Designing a minibinder for a Streptomyces zaomyceticus carboxymuconolactone decarboxylase family protein

The target, a carboxymuconolactone decarboxylase family protein from Streptomyces zaomyceticus, or possibly one domain of it, had this sequence: MVNHVVDSIPIGDTVPVDMPTRTANAVALLKESPETLDAFLELSRTFESTTLDPHSRETVILTVAGRNQCHLCVDMHEARMAALGPAPDPERLAAVRLFTLRVLASSGAVSDEELAAFHAHGYTRRNALEVVLGIGAYTLSTFANRLTRAA

The starting binder, 76 residues long, had this sequence: MTPRELLDRFYEDALREIDEAEDPREARRVFAEFRYIFSHFGAFIKAQGFDDEDELLARLRERFRRIRERFEEKIR

The two are predicted to dock like this:
Amino acid sequence: MVNHVVDSIPIGDTVPVDMPTRTANAVALLKESPETLDAFLELSRTFESTTLDPHSRETVILTVAGRNQCHLCVDMHEARMAALGPAPDPERLAAVRLFTLRVLASSGAVSDEELAAFHAHGYTRRNALEVVLGIGAYTLSTFANRLTRAA
Amino acid sequence: MTPRELLDRFYEDALREIDEAEDPREARRVFAEFRYIFSHFGAFIKAQGFDDEDELLARLRERFRRIRERFEEKIR
């Protein structure tokens, strides 16, 4: 994968804010298909309204973004994770990360044992479907960014 | 460009694009775009730890409040 976002940042200003500009550029690229942008913004909004706690939601997004090698998405959502402060239960987050990776690797055909392990950390069947929603939303955005070379 | 200047530029862009929207569907799209941008900008400010973080976040909240008001007027 080629990462060009750093090379596009203006030189000569003391601009410590390259991530917000890169975010705006990614939105601008999605405007090539207004329907695709609309779908992403609605899926993203819907995912943020799910019953997953904020740390779990960002963990799902970061897992998808990392697997799909979208460095911009990783940077954006690492900032969001940091803004949430320390996670109260890192083992729970490791569980949702693993579950997300297993859904991706199996195309949704996770084993009964894997699903039971996810539930053992207090995640519900509703949460499992909400992870699928997050995978859909952020596969759309990461694939679109990769396809349009936004990185 | 400073974080404050970039914030104000996005604010001005949001108001202009809302005003230029030709129908409510386009206005809703523009509003959703800038909600997404401002959400990540707020997270970025918190992650950077700027000396004026509290002032920047307060300004971001006020700017977004005005964007929402303009959007609500546009689709009324």

The site on the target combined a loop around V15 and V17 with helical surfaces running from M19 to R45 and from M76 to A83. It offered nonpolar side chains such as P20, V27, F40 and L41, along with the charges of K31, D38 and R80. The binder met it mainly with its second helix, with a few contacts from the first.

All structures and outcomes here came from a model's predictions, and none was measured in a laboratory. Each candidate carried one replacement in the binder and was compared with the baseline, the best design up to that point.

Candidate 1. Y36→L, in the second helix, ranked far worse than the starting design. The tyrosine had lain against target T23, V27, F40 and L41. The binder now adopted a different pose, in which the leucine touched only target P20. Leucine is hydrophobic but shorter and without a flat ring, so it probably could not span the patch that tyrosine had covered.

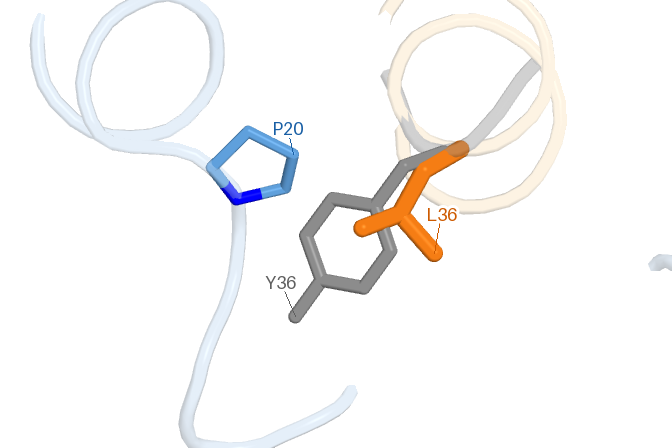
Y36→L near target P20, with the old binder laid onto the new pose; in the close-ups the old side chain is gray, the new one orange and target residues blue. Dashes in these pictures mark polar contacts in a single prediction; some don't hold up in repeat predictions, and the text doesn't count them.

Candidate 2. A43→R, further along the same helix, was predicted to diminish binding greatly. The alanine had rested against target R80, and with arginine the model found no convincing placement for the binder. A long, positive side chain beside another arginine plausibly brought both crowding and repulsion, though there were no reliable new contacts to confirm this.

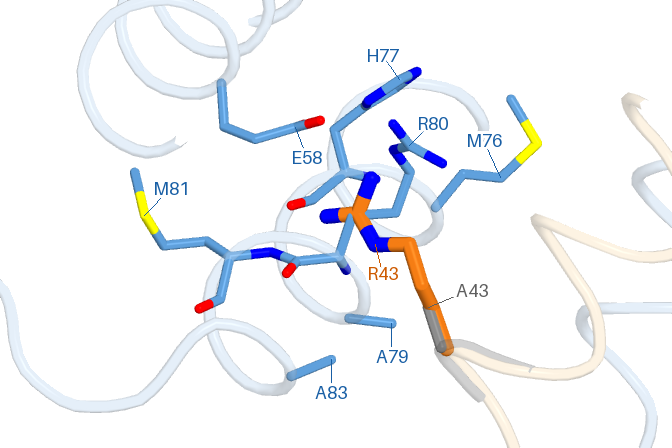
A43→R, with the variant laid onto the earlier pose, among target residues including M76, H77, A79, R80 and A83.

Candidate 3. R25→P, near the start of the second helix, gave a much poorer predicted binder. The arginine had formed a salt bridge with target D38, whereas the proline variant could not be placed with confidence. Proline removes the charge and also restricts the backbone, here directly after binder P24. Either effect could have contributed, and this replacement did not separate them.

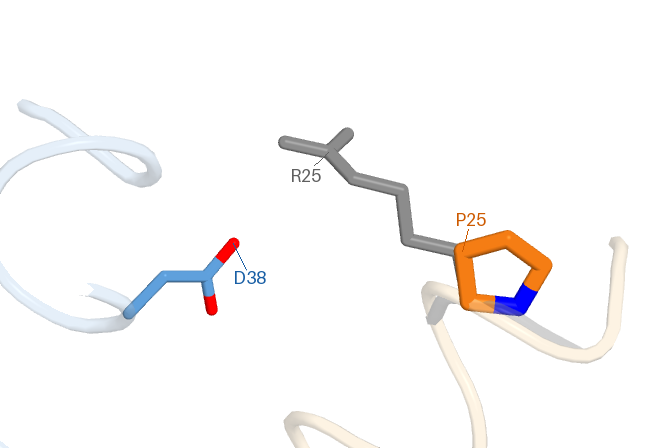
R25→P, with the variant laid onto the earlier pose, beside target D38.

Candidate 4. With Y36→M, the design ranked worse. Methionine kept the tyrosine's contacts with target F40 and L41 but lost those with T23 and V27. The penalty was smaller than with leucine, perhaps because a longer, flexible chain could still fill part of the patch. Together the two variants suggested that hydrophobicity alone was insufficient and that the breadth of the aromatic side chain mattered.

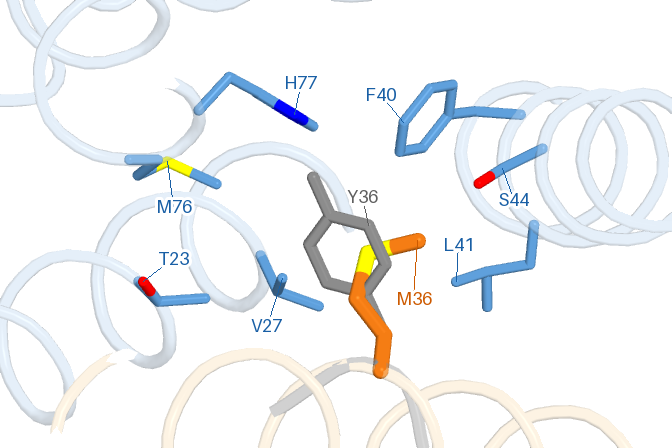
Y36→M among target residues including T23, V27, F40 and L41.

Candidate 5. A47→S, toward the end of the second helix, ranked far below the baseline. The alanine had sat against target A79, while the serine only grazed target V15 in a different pose. A hydroxyl can be costly at a nonpolar contact, but the contacts did not explain why so small a change should reposition the binder.

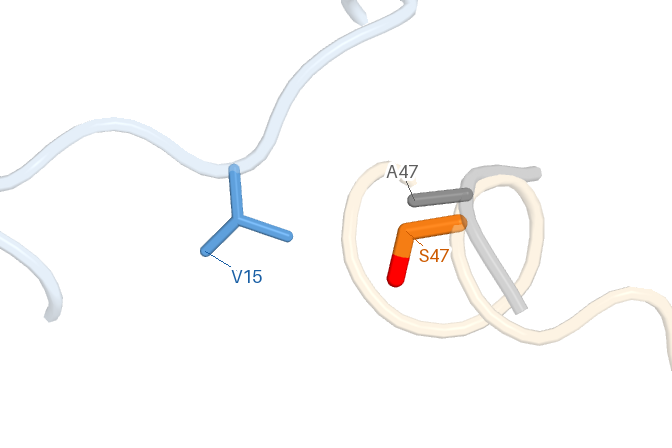
A47→S near target V15, with the old binder laid onto the new pose.

Candidate 6. L6→E, in the first helix, was predicted to boost binding. Leucine had simply leaned on target P20. Glutamate kept that contact and added hydrogen bonds to both the backbone and the side chain of target T21. Its methylene groups can lie against a proline ring while its carboxylate accepts hydrogen bonds, a combination that likely accounted for the gain. The design with E6 became the baseline.

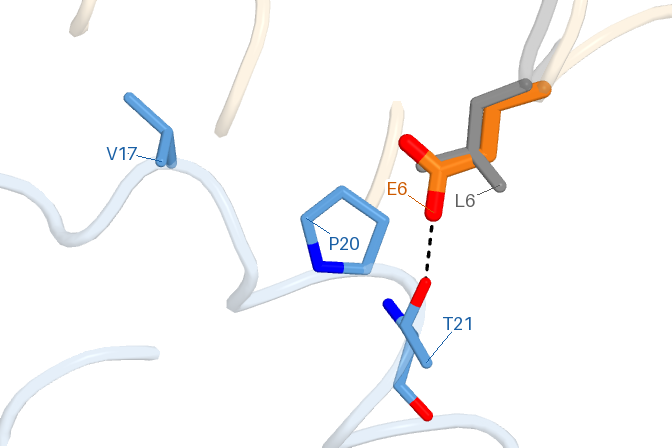
L6→E beside target V17, P20 and T21.

Candidate 7. H40→W, in the middle of the second helix, made a far poorer predicted binder. Histidine had nestled against target M76, H77 and R80. Tryptophan touched all three and T23 as well, while binder R29 lost its contact with target L37. The contacts alone did not account for so large a drop. The bigger ring system may have fitted awkwardly, or the site may have favored the more polar histidine.

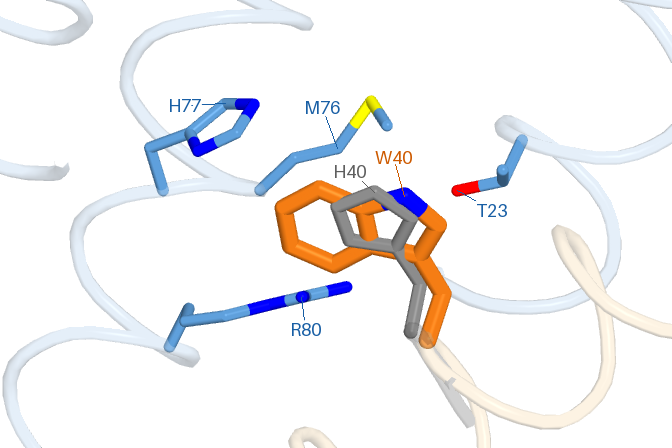
H40→W among target T23, M76, H77 and R80.

Candidate 8. E6→R ranked far worse than the baseline. The glutamate's contact with target P20 and its hydrogen bonds to T21 gave way to a contact with M19 and a hydrogen bond to the backbone of P20. The pose shifted, and binder F44 came away from target V15 and V17. Arginine donates hydrogen bonds where glutamate accepts them, so it probably needed different partners and disturbed the fit in reaching them. The baseline kept E6.

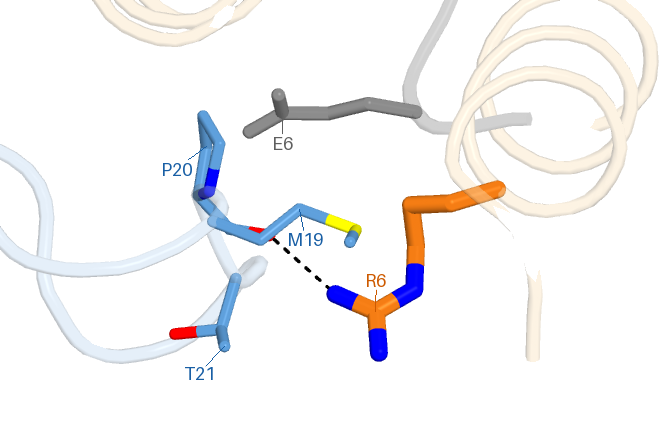
E6→R beside target M19, P20 and T21.

Candidate 9. F44→W, in the second helix, left predicted binding about the same. Phenylalanine had covered target V15, V17, M19 and P20, and tryptophan retained all but V15. This patch, where the target loop meets a helix, apparently had room for a larger aromatic group without rewarding it. F44 stayed in the baseline.

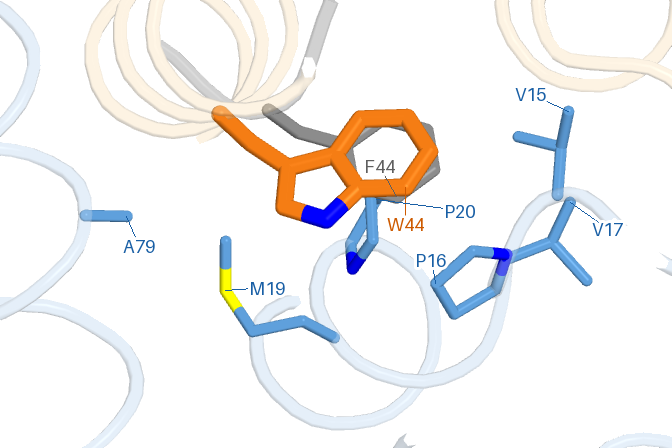
F44→W beside target residues including V15, V17, M19 and P20.

Candidate 10. F50→L, in the binder loop after the second helix, ranked about level with the baseline. Neither side chain made a lasting contact with the target, so exchanging one hydrophobic residue for another had little to alter at the interface. The replacement was not kept.

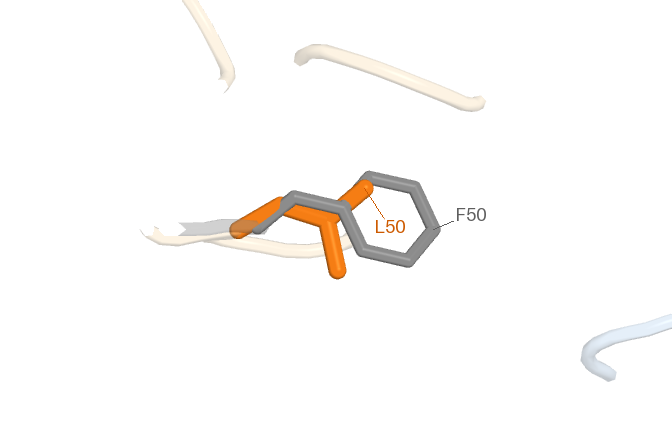
F50→L, with no target residue close enough to be drawn.

Candidate 11. E33→S, in the second helix, produced a better predicted binder. Glutamate had touched target V27 and formed a salt bridge with K31, whereas serine only brushed V27, L37 and L41. The salt bridge from binder E17 to target K31 also disappeared. Meanwhile binder I37 gained a contact with target V27, and binder Q48 reached target T14. Removing a bulky, charged group from beside nonpolar residues may have let the helix settle more comfortably, outweighing the lost ion pairs. The new baseline carried both E6 and S33.

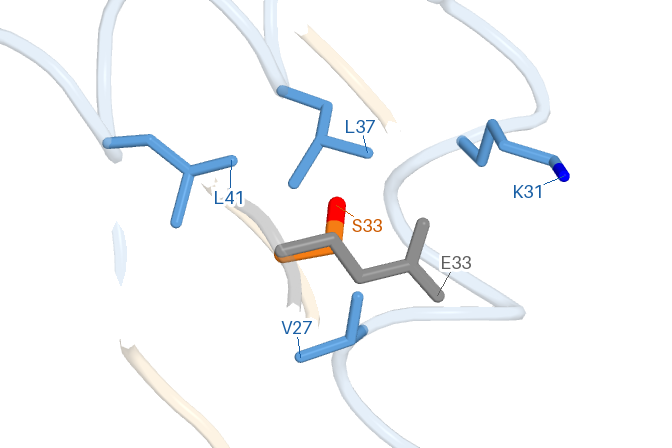
E33→S near target V27, K31, L37 and L41.

Candidate 12. F44→W, now made alongside S33, again ranked about the same. Tryptophan kept target M19 and P20, gave up V15 and V17, and formed a hydrogen bond to the backbone of P16. Binder Q48 lost its contact with target T14 and its hydrogen bond to the V15 backbone, and the salt bridge between binder R25 and target D38 was absent. The new bond may have offset these losses. The result also suggested that candidate 3 had suffered from more than a missing salt bridge. F44 was retained.

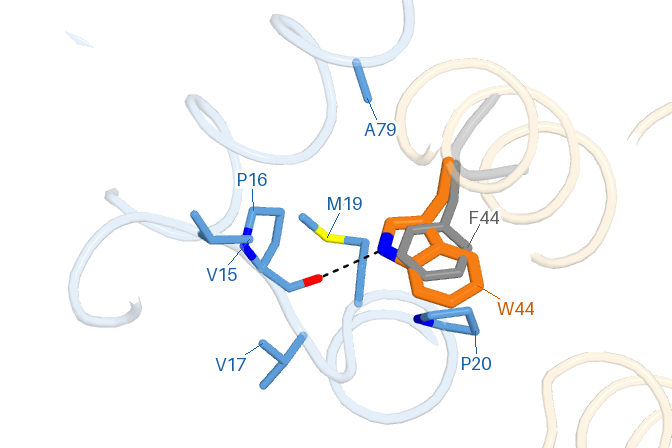
F44→W beside target residues including V15, P16, V17, M19 and P20.

Candidate 13. D51→A, in the loop after the second helix, made no clear difference to predicted binding. Neither aspartate nor alanine engaged the target consistently, so this negative charge appeared to contribute little. Binder Q48 lost touch with target T14 without evident cost, and the baseline stood.

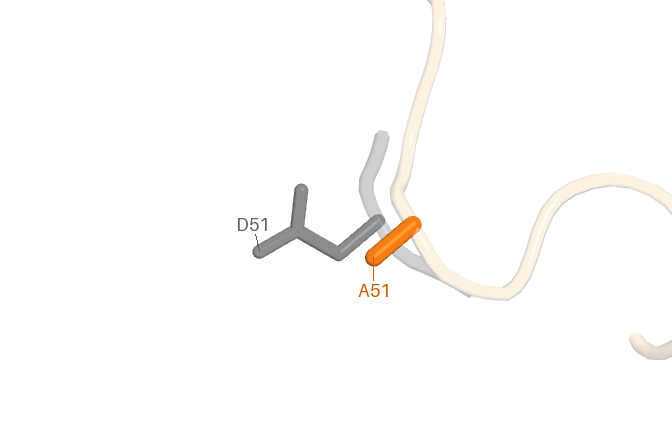
D51→A, with no target residue close enough to be drawn.

Candidate 14. F50→L, repeated in the design containing S33, gave a comparable predicted binder. As before, neither residue had a stable partner on the target, which probably explained the indifference. The contact between binder Q48 and target T14 dropped out here too. The baseline kept F50.

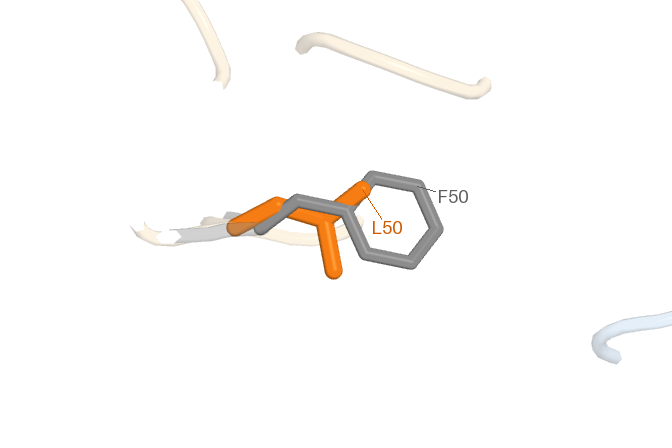
F50→L in the binder loop, with no target residue near enough to show.

Candidate 15. P3→V, at the start of the first helix, ranked neither clearly better nor clearly worse. Both residues lacked persistent contact with the target. Binder E6 no longer lay against target P20, and binder Q48 again left target T14. The hydrogen bonds from E6 to target T21 remained, consistent with their being the more useful part of its contribution. P3 was retained.

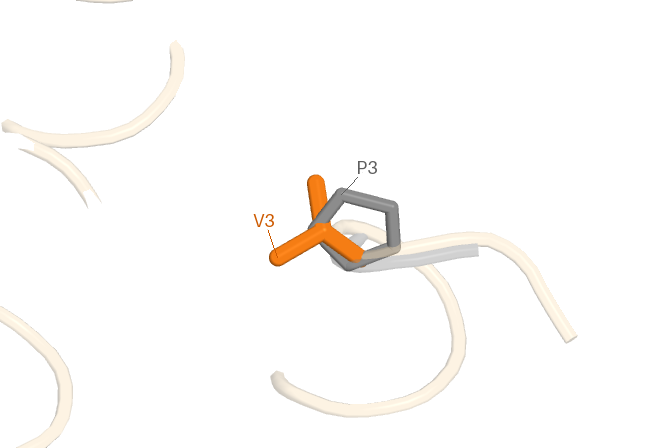
P3→V, with no target residue close enough to be drawn.

Candidate 16. With F41→T, in the second helix, predicted binding was essentially unchanged. Threonine touched target P20 just as phenylalanine had, and only the contact between binder Q48 and target T14 was lost. A large ring seemed unnecessary here, perhaps because binder E6, F10 and F44 also surrounded that proline. The replacement was not carried forward.

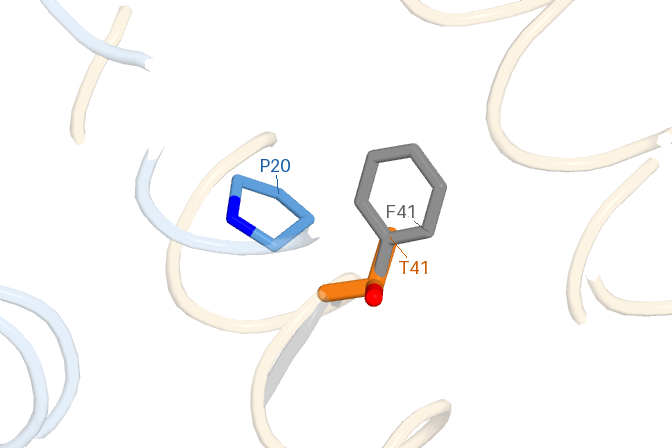
F41→T beside target P20.

Candidate 17. A47→S, this time in the presence of E6 and S33, ranked about the same as the baseline. Serine rested on target A79 as alanine had. Binder E17 regained its salt bridge with target K31, while binder Q48 lost target T14. Since the same replacement had been very costly in candidate 5, serine could not be inherently unsuitable here. The two retained replacements may have made the pose more tolerant, although the contacts did not establish that. A47 stayed.

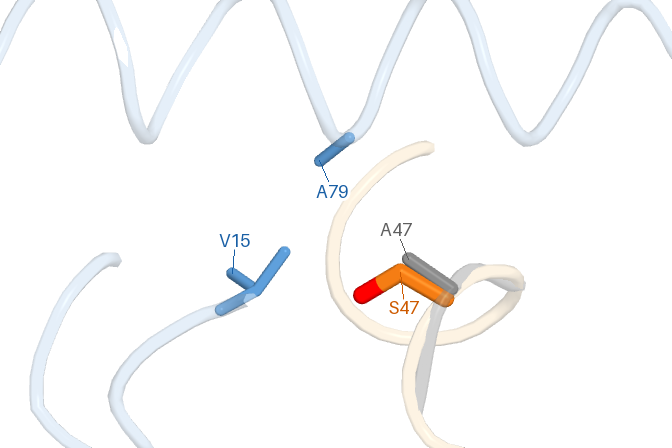
A47→S near target V15 and A79.

The best design overall was candidate 11, carrying L6→E and E33→S. It ranked far better than the starting design, and its interface was predicted with confidence.

Its sequence was: MTPREELDRFYEDALREIDEAEDPREARRVFASFRYIFSHFGAFIKAQGFDDEDELLARLRERFRRIRERFEEKIR

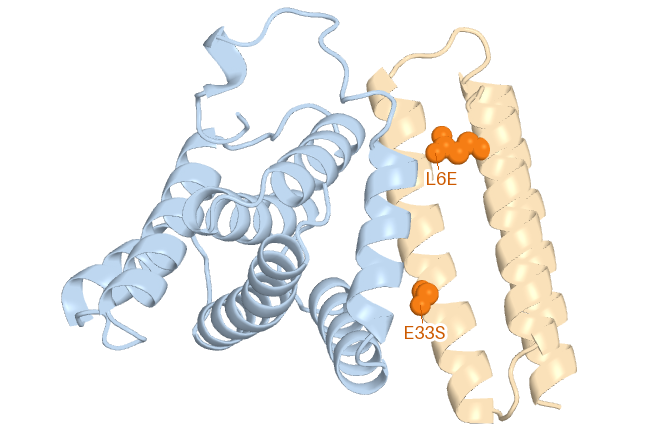
The whole final complex, with the target pale blue, the binder pale orange and the side chains that differ from the start as orange spheres.

For this target, the predictions favored a helix with a broad aromatic side chain at binder position 36, where tyrosine finally covered target V27, F40, L41 and M76. They also favored histidine at 40 and alanine at 43, both against target R80. At 44, either phenylalanine or tryptophan served against target M19 and P20. Position 6 did best with glutamate, accepting hydrogen bonds from target T21, and position 33 did better with a small, neutral serine than with glutamate. Binder R25 and R29 paired with target D38, while F10, I37, S39 and Q48 supplied further contacts, though none of these last four was varied.

The predictions argued against leucine or methionine at 36, tryptophan at 40, arginine at 6 or 43, and proline at 25. Alanine was the safer choice at 47, where tolerance of serine depended on the rest of the design. Positions 3, 41, 50 and 51 accepted the replacements tried without predicted gain, and the salt bridges to target K31 appeared dispensable.